# Side-chain replacements in a minibinder against a PIN domain-containing protein

The target is a PIN domain-containing protein.

Target sequence: MQPVILDTDVASLSHKRRLPGPLATRLIGRRPLITFVTYGELAKWTEIRHWGTRSRQELADWLSGIAVLPGDEVVAGTWGRLSAAGVQRGRPRPINDMWIAACALTYDLPLATLNIKDYEDFQAHHGLRLLGID

Starting binder sequence: SAIPVEIRIEILRSQFERVAAEAPPNGHGARARALLERFIALLADPNADREEVARVGKELGDALRFFNPSPAGTIFADRVKRLGKQRAAQN

The two are predicted to dock like this:
């Protein structure tokens, strides 16, 4: 199975069975992964929205089948290079987007996203591969 | 990290195939692939010799730097060496 990283929005919609059909079709036969950043963003969302027991359990069940890519020294090194390059181009990017991109580049995996524009700078300048809706 | 070993192997194979597809023509590819298969076999074996896992991980990482010296190849080499060391330190 070919691995693919889901960004936070894709992970959230996949868990809810609300992922748009064109992207869902592209993910057929691929092994979905998430980053440690997406895990944290999902956890944050459940707290901010005061999710009840059932909703938390449904997310936990879905997450139990998803491998989570850790942030380690190699990912952190990639993040530093991305951050510096963005500053030097006058295009600094949101910190969590840089962490997600750093994971994808470090593991050399495509990133599935509904927000291609949010990751275009990483694709154009660092070779990040994106799976989205054309 | 809680990545199951079979998924870890899938990621390693996927990354190797991309590194190999982008590598310049050279004679280092056969050795790198043989070392990858050896490393994968050791990762899949719960009884593998810990020193052997670390040694093969280092050898694979060194071979990858010759096979594909690009930034992508270097990152993959560093990941493989780190994984070999981490696996050897378990227990």
């Amino acid at each position: 199975m070919q691995p693919v990283i889901l960004d936070t929005d894709v992970a959230s919609l996949s868990h809810k069975r609300r992922l748009p059909g064109p992207l869902a079709t592209r993910l057929i036969g691929r092994r979905p992964l998430i980053t440690f950043v997406t895990y944290g963003e999902l956890a944050k969302w459940t707290e901010i929205r005061h999710w009840g027991t059932r909703s938390r359990q449904e997310l936990a069940d879905w997450l139990s089948g998803i491998a989570v890519l850790p942030g380690d020294e190699v990912v952190a090194g990639t993040w530093g290079r991305l951050s510096a390059a963005g500053v030097q181009r006058g295009r600094p990017r949101p910190i969590n987007d840089m962490w997600i991109a750093a994971c994808a580049l470090t593991y050399d995996l495509p990133l599935a996203t509904l927000n291609i524009k949010d990751y275009e700078d990483f694709q154009a300048h660092h070779g990040l591969r994106l799976l989205g809706i054309d | 990290s809680a990545i199951p070993v079979e998924i870890r192997i899938e990621i390693l194979r996927s990354q190797f195939e991309r590194v190999a597809a982008e590598a310049p023509p050279n004679g280092h590819g056969a050795r790198a692939r043989a070392l990858l298969e050896r490393f994968i076999a050791l990762l899949a074996d719960p009884n593998a010799d810990r020193e052997e896992v670390a040694r093969v991980g280092k050898e694979l990482g060194d071979a990858l730097r010759f096979f594909n010296p690009s930034p992508a190849g270097t990152i993959f080499a560093d990941r493989v060496k780190r994984l070999g060391k981490q696996r050897a330190a378990q227990n």

Every structure and outcome here reflects a computed view of the interface, not a laboratory measurement.

## Paired positions on helices 1 and 4

The first mutant changes the binder from R to L at position 18 and R to H at position 82, and its predicted affinity stands below that of the start, which remains the running best. Binder R18, on helix 1, forms a salt bridge with target D108, while R82, on helix 4, bridges to target D72 and E73. The mutant cannot be placed reliably on the target. Lost charge pairing may be responsible, but the two effects cannot be separated.

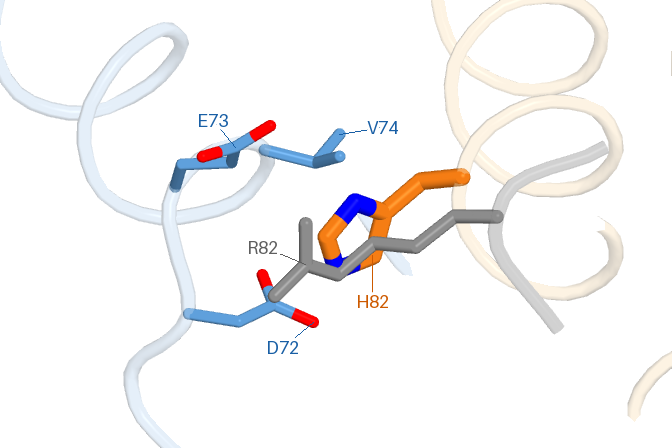
R to H at binder position 82, with the old side chain in gray, the new one in orange, and target D72, E73 and V74 in blue. Only one of the repeated predictions is pictured each time, with dashes for its possible hydrogen bonds; some don't hold up in repeat predictions, and the text doesn't count them.

If R to Y at position 18 and I to L at position 75 are made together, binding is predicted to be far poorer. Tyrosine cannot reproduce the salt bridge to target D108, and leucine reshapes a side chain that rests against target T106. With no dependable model of the complex, contacts cannot show which matters more.

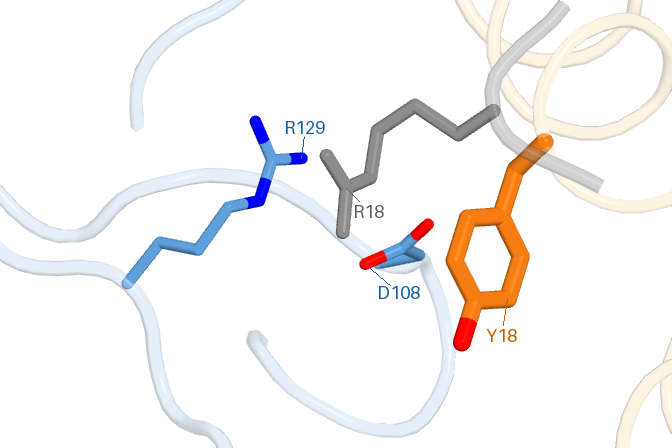
R to Y at position 18, beside target D108 and R129.

When I to Y at position 7 and R to I at position 79 are set against the running best, predicted binding favors the running best by a wide margin. Binder I7 lies against target R31 and A67, and binder R79 against target T106 and Y107. The mutant's binding mode is uncertain, so crowding by the ring and loss of the arginine's reach are only possible explanations.

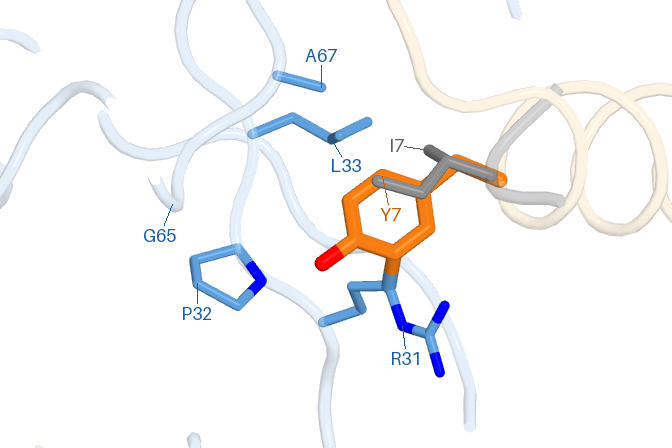
I to Y at position 7, with target R31, P32, L33, G65 and A67.

## Helix 4 and the target surface around T106

Owing to I to L at position 75 alone, the modelled complex strengthens, and this mutant becomes the running best. Where isoleucine packs against target T106, leucine only grazes target V74, T78, R81, L105 and T106, contacts too light to explain the gain. The result does suggest that tyrosine at position 18 is the harmful member of the earlier pair.

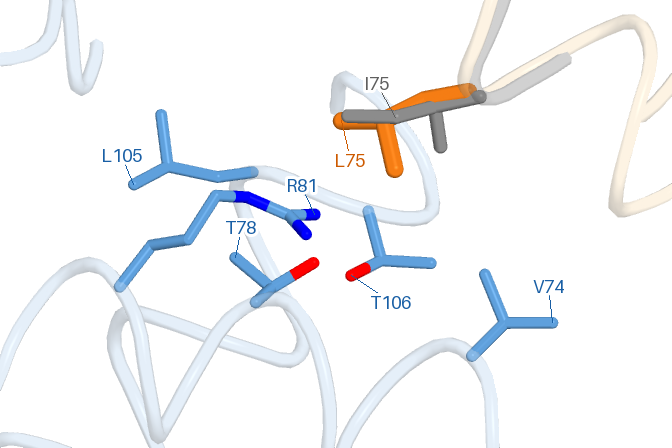
I to L at position 75, among target V74, T78, R81, L105 and T106.

The replacement of A to R at position 72 is expected to strengthen the complex greatly, and it is carried forward. The alanine has no consistent partner on the target, whereas the arginine reaches target D108 and forms a salt bridge. This acidic loop residue already pairs with binder R18, so the gain plausibly comes from engaging it from helix 4 as well as helix 1.

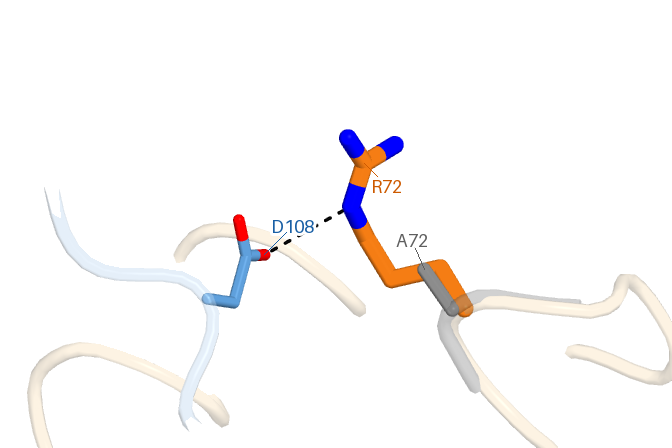
A to R at position 72, with target D108.

With R to W at position 79, the mutant's predicted affinity decreases sharply. The arginine packs against both target T106 and Y107, but the tryptophan keeps only Y107. Elsewhere, binder I11 loses target P3 and L33, although binder I3 gains target P70, I7 gains target L33, and Q15 gains a hydrogen bond to the backbone of target Y107. The rigid indole seems to shift the seating of the binder, at a cost the new contacts do not repay.

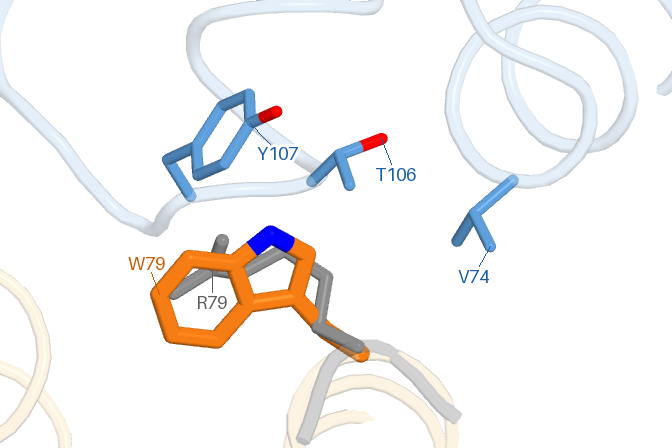
R to W at position 79, near target V74, T106 and Y107.

Computed affinity after L to I at position 75 stands about level with that of the running best, so leucine stays. In this background both isomers rest on target T106. The earlier advantage of leucine does not reappear, perhaps because it matters less once binder R72 helps to hold helix 4.

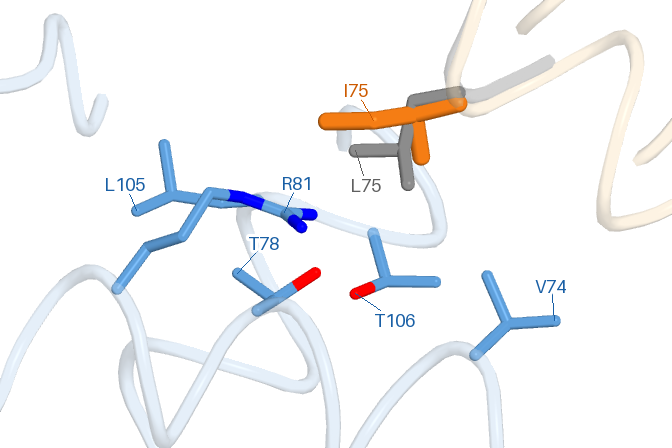
L to I at position 75, with target V74, T78, R81, L105 and T106.

## The target surface from L69 to R81

If R to E at position 8 and R to H at position 82 are made together, binding is predicted to be better, and both enter the running best. Binder R8 has no lasting contact with the target, and E8 only brushes target Y107. Binder H82 gives up the salt bridges to target D72 and E73 but still packs against both and adds V74. Binder I3 also gains target P70 and Y107. Neither replacement can be credited alone, though those salt bridges appear dispensable here.

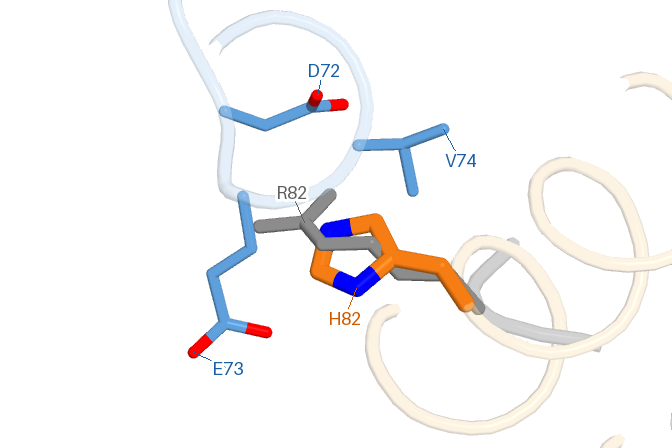
R to H at position 82, facing target D72, E73 and V74.

Comparing L to T at position 75 with the running best gives a near tie in predicted binding, and leucine is retained. Threonine keeps the contact with target T106, while binder E10 picks up target M1. A smaller, partly polar side chain apparently suffices at this site.

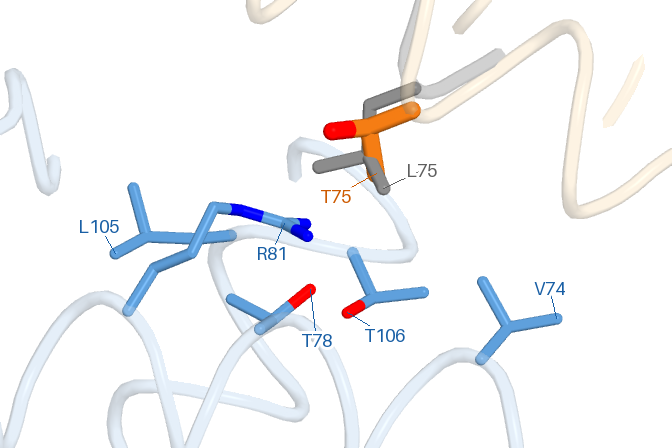
L to T at position 75, near target V74, T78, R81, L105 and T106.

Owing to I to Q at position 3, the modelled complex weakens. From the binder's N-terminal loop, isoleucine packs against target L69, P70 and Y107, whereas glutamine only skims these residues and V68. Binder I11 also loses target L109. This largely nonpolar patch probably suits a branched hydrocarbon better than an amide, which is costly to remove from water.

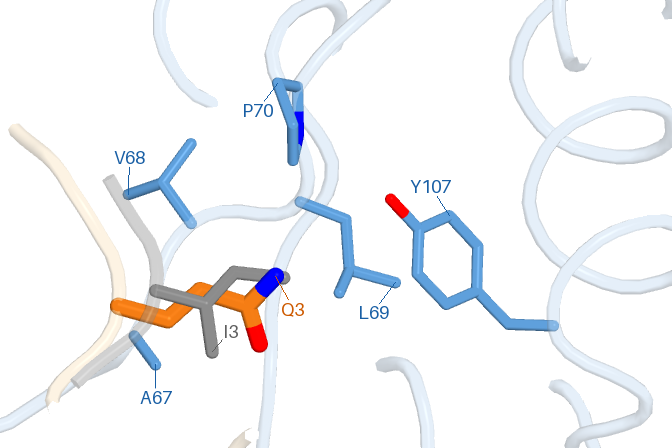
I to Q at position 3, with target A67, V68, L69, P70 and Y107.

The replacement of L to F at position 75 is expected to weaken the complex. The ring packs against target T78, R81 and L105 in place of T106. Binder E10 gains target P3 and binder H82 hydrogen-bonds to target D72, but binder R72 comes close to the like charge of target R129. Leucine, isoleucine and threonine can all rest on T106, which suggests that the ring is too large to sit in the same way.

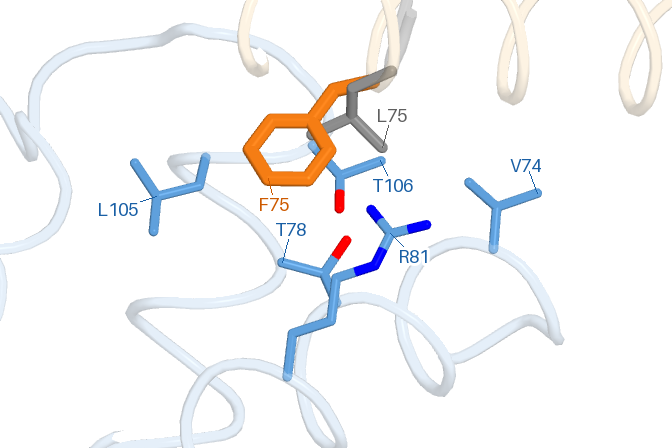
L to F at position 75, among target V74, T78, R81, L105 and T106.

With H to F at position 82, the mutant's predicted affinity is roughly maintained, and histidine stays. Both rings lie against target D72, E73 and V74. Elsewhere, binder E10 gains target M1 and binder I11 loses target L33. The similar outcomes suggest that packing matters more here than the polar nitrogens of histidine.

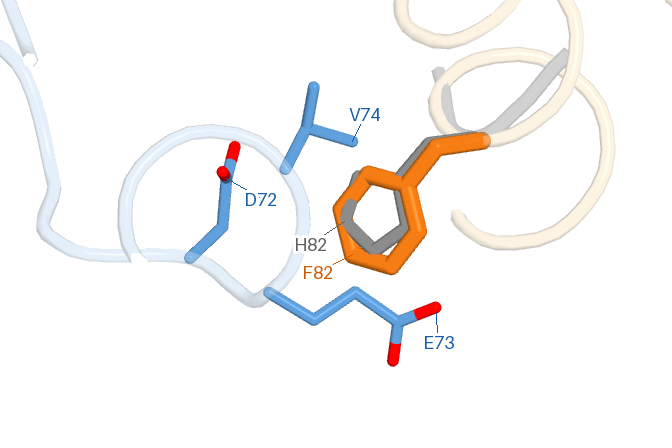
H to F at position 82, beside target D72, E73 and V74.

## The target strands and the D108 loop

Computed affinity after I to T at position 7 and R to M at position 72 stands below that of the running best. Threonine keeps target R31 but loses A67, and binder I11 loses target L33. Methionine, being uncharged, exchanges the salt bridge to target D108 for a glancing contact. The lost bridge is a plausible cause, although this mutant alone cannot establish it.

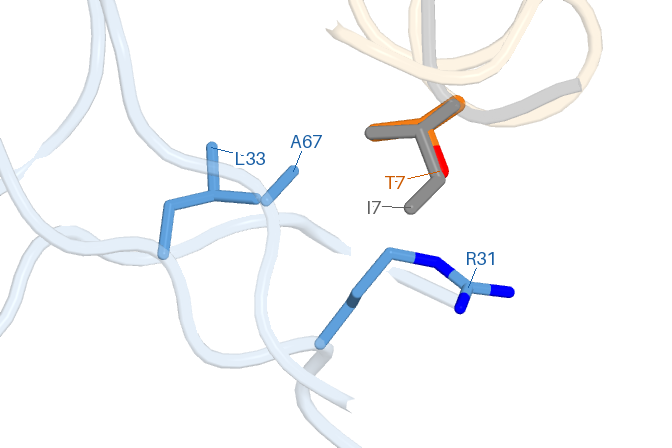
I to T at position 7, with target R31, L33 and A67.

If Q to R at position 15 is made, binding is predicted to be far poorer. Like glutamine, arginine hydrogen-bonds to the backbone of target T106 and packs against Y107 and D108, so its own contacts do not explain the drop. However, binder I11 loses target L33 and binder R79 loses target T106. The longer, charged side chain may fit only by disturbing the packing of both helices.

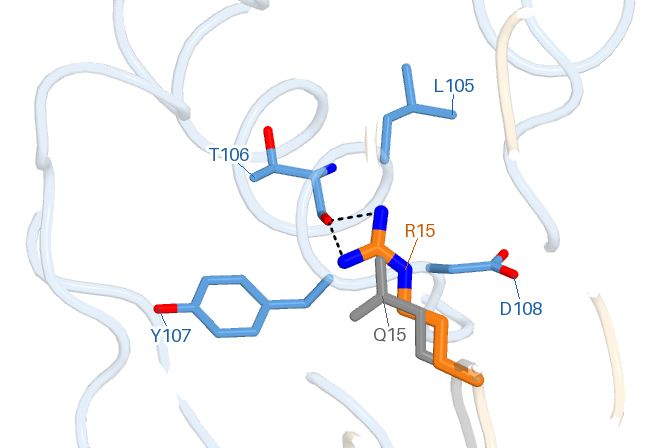
Q to R at position 15, beside target L105, T106, Y107 and D108.

Set against the running best, R to E at position 18 roughly ties in predicted binding, and arginine is kept. Arginine bridges to target D108 while lying near the positive target R129. Glutamate reverses this arrangement, bridging to R129 while lying near the negative D108. In addition, binder R72 approaches target R129, and binder H82 hydrogen-bonds to target E73. Either charge finds one partner and one repulsion, which may explain the tie, whereas leucine and tyrosine can form neither bridge.

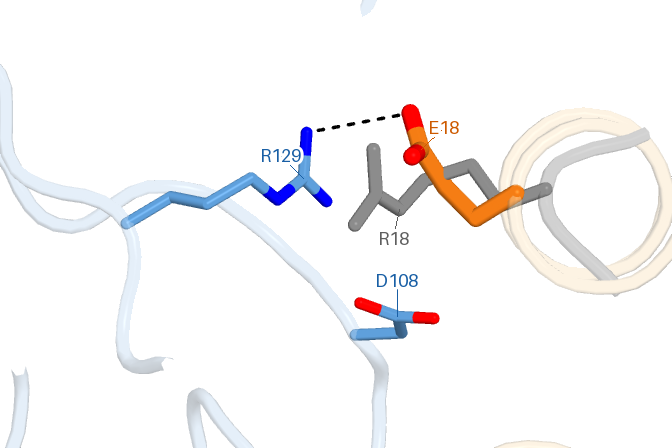
R to E at position 18, with target D108 and R129.

With I to T at position 7 alone, the modelled complex stays about as strong as before, and isoleucine is retained. Threonine again holds target R31 and loses A67, so the latter contact seems to contribute little. This points to methionine at position 72 as the likelier source of the loss when the two replacements are combined.

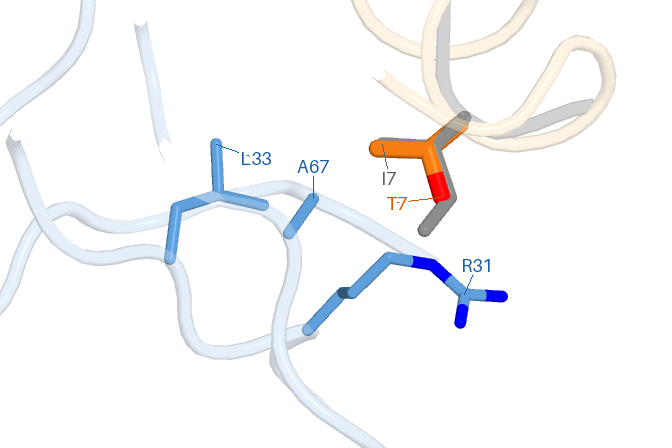
I to T at position 7, near target R31, L33 and A67.

## The interface as a whole

The best design overall carries R to E at position 8, A to R at position 72, I to L at position 75 and R to H at position 82. Its predicted binding is far better than that of the start, and its interface is modelled with confidence.

Final binder sequence: SAIPVEIEIEILRSQFERVAAEAPPNGHGARARALLERFIALLADPNADREEVARVGKELGDALRFFNPSPRGTLFADRVKHLGKQRAAQN

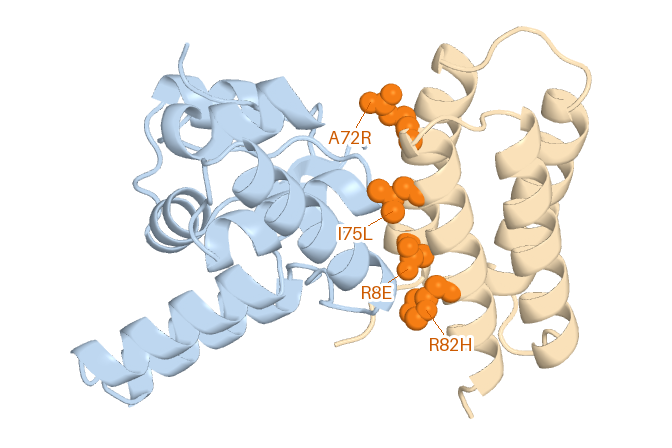
The whole final complex, with the target in pale blue, the binder in pale orange, and the side chains that differ from the start as orange spheres.

The predictions favor a binder that holds target T106, Y107 and D108 from two helices. Arginine at position 72 gives the clearest gain, pairing with target D108. Glutamine at position 15 bonds to the backbone of target T106, and arginine at position 79 lies against target T106 and Y107. A hydrophobic side chain at position 3 is favored against target L69, P70 and Y107. Binder I11, against target P3, L33, Y107 and L109, and binder E10, paired with target R31, also form part of the interface, though neither is varied.

Other binder positions allow more choice: isoleucine or threonine at 7, either charge at 18, leucine, isoleucine or threonine at 75, and histidine or phenylalanine at 82. The predictions argue most strongly against arginine at 15 and tryptophan at 79, and also against phenylalanine at 75 and glutamine at 3. On the less direct evidence of paired replacements, they disfavor uncharged side chains at 18 and 72, and tyrosine at 7 combined with isoleucine at 79.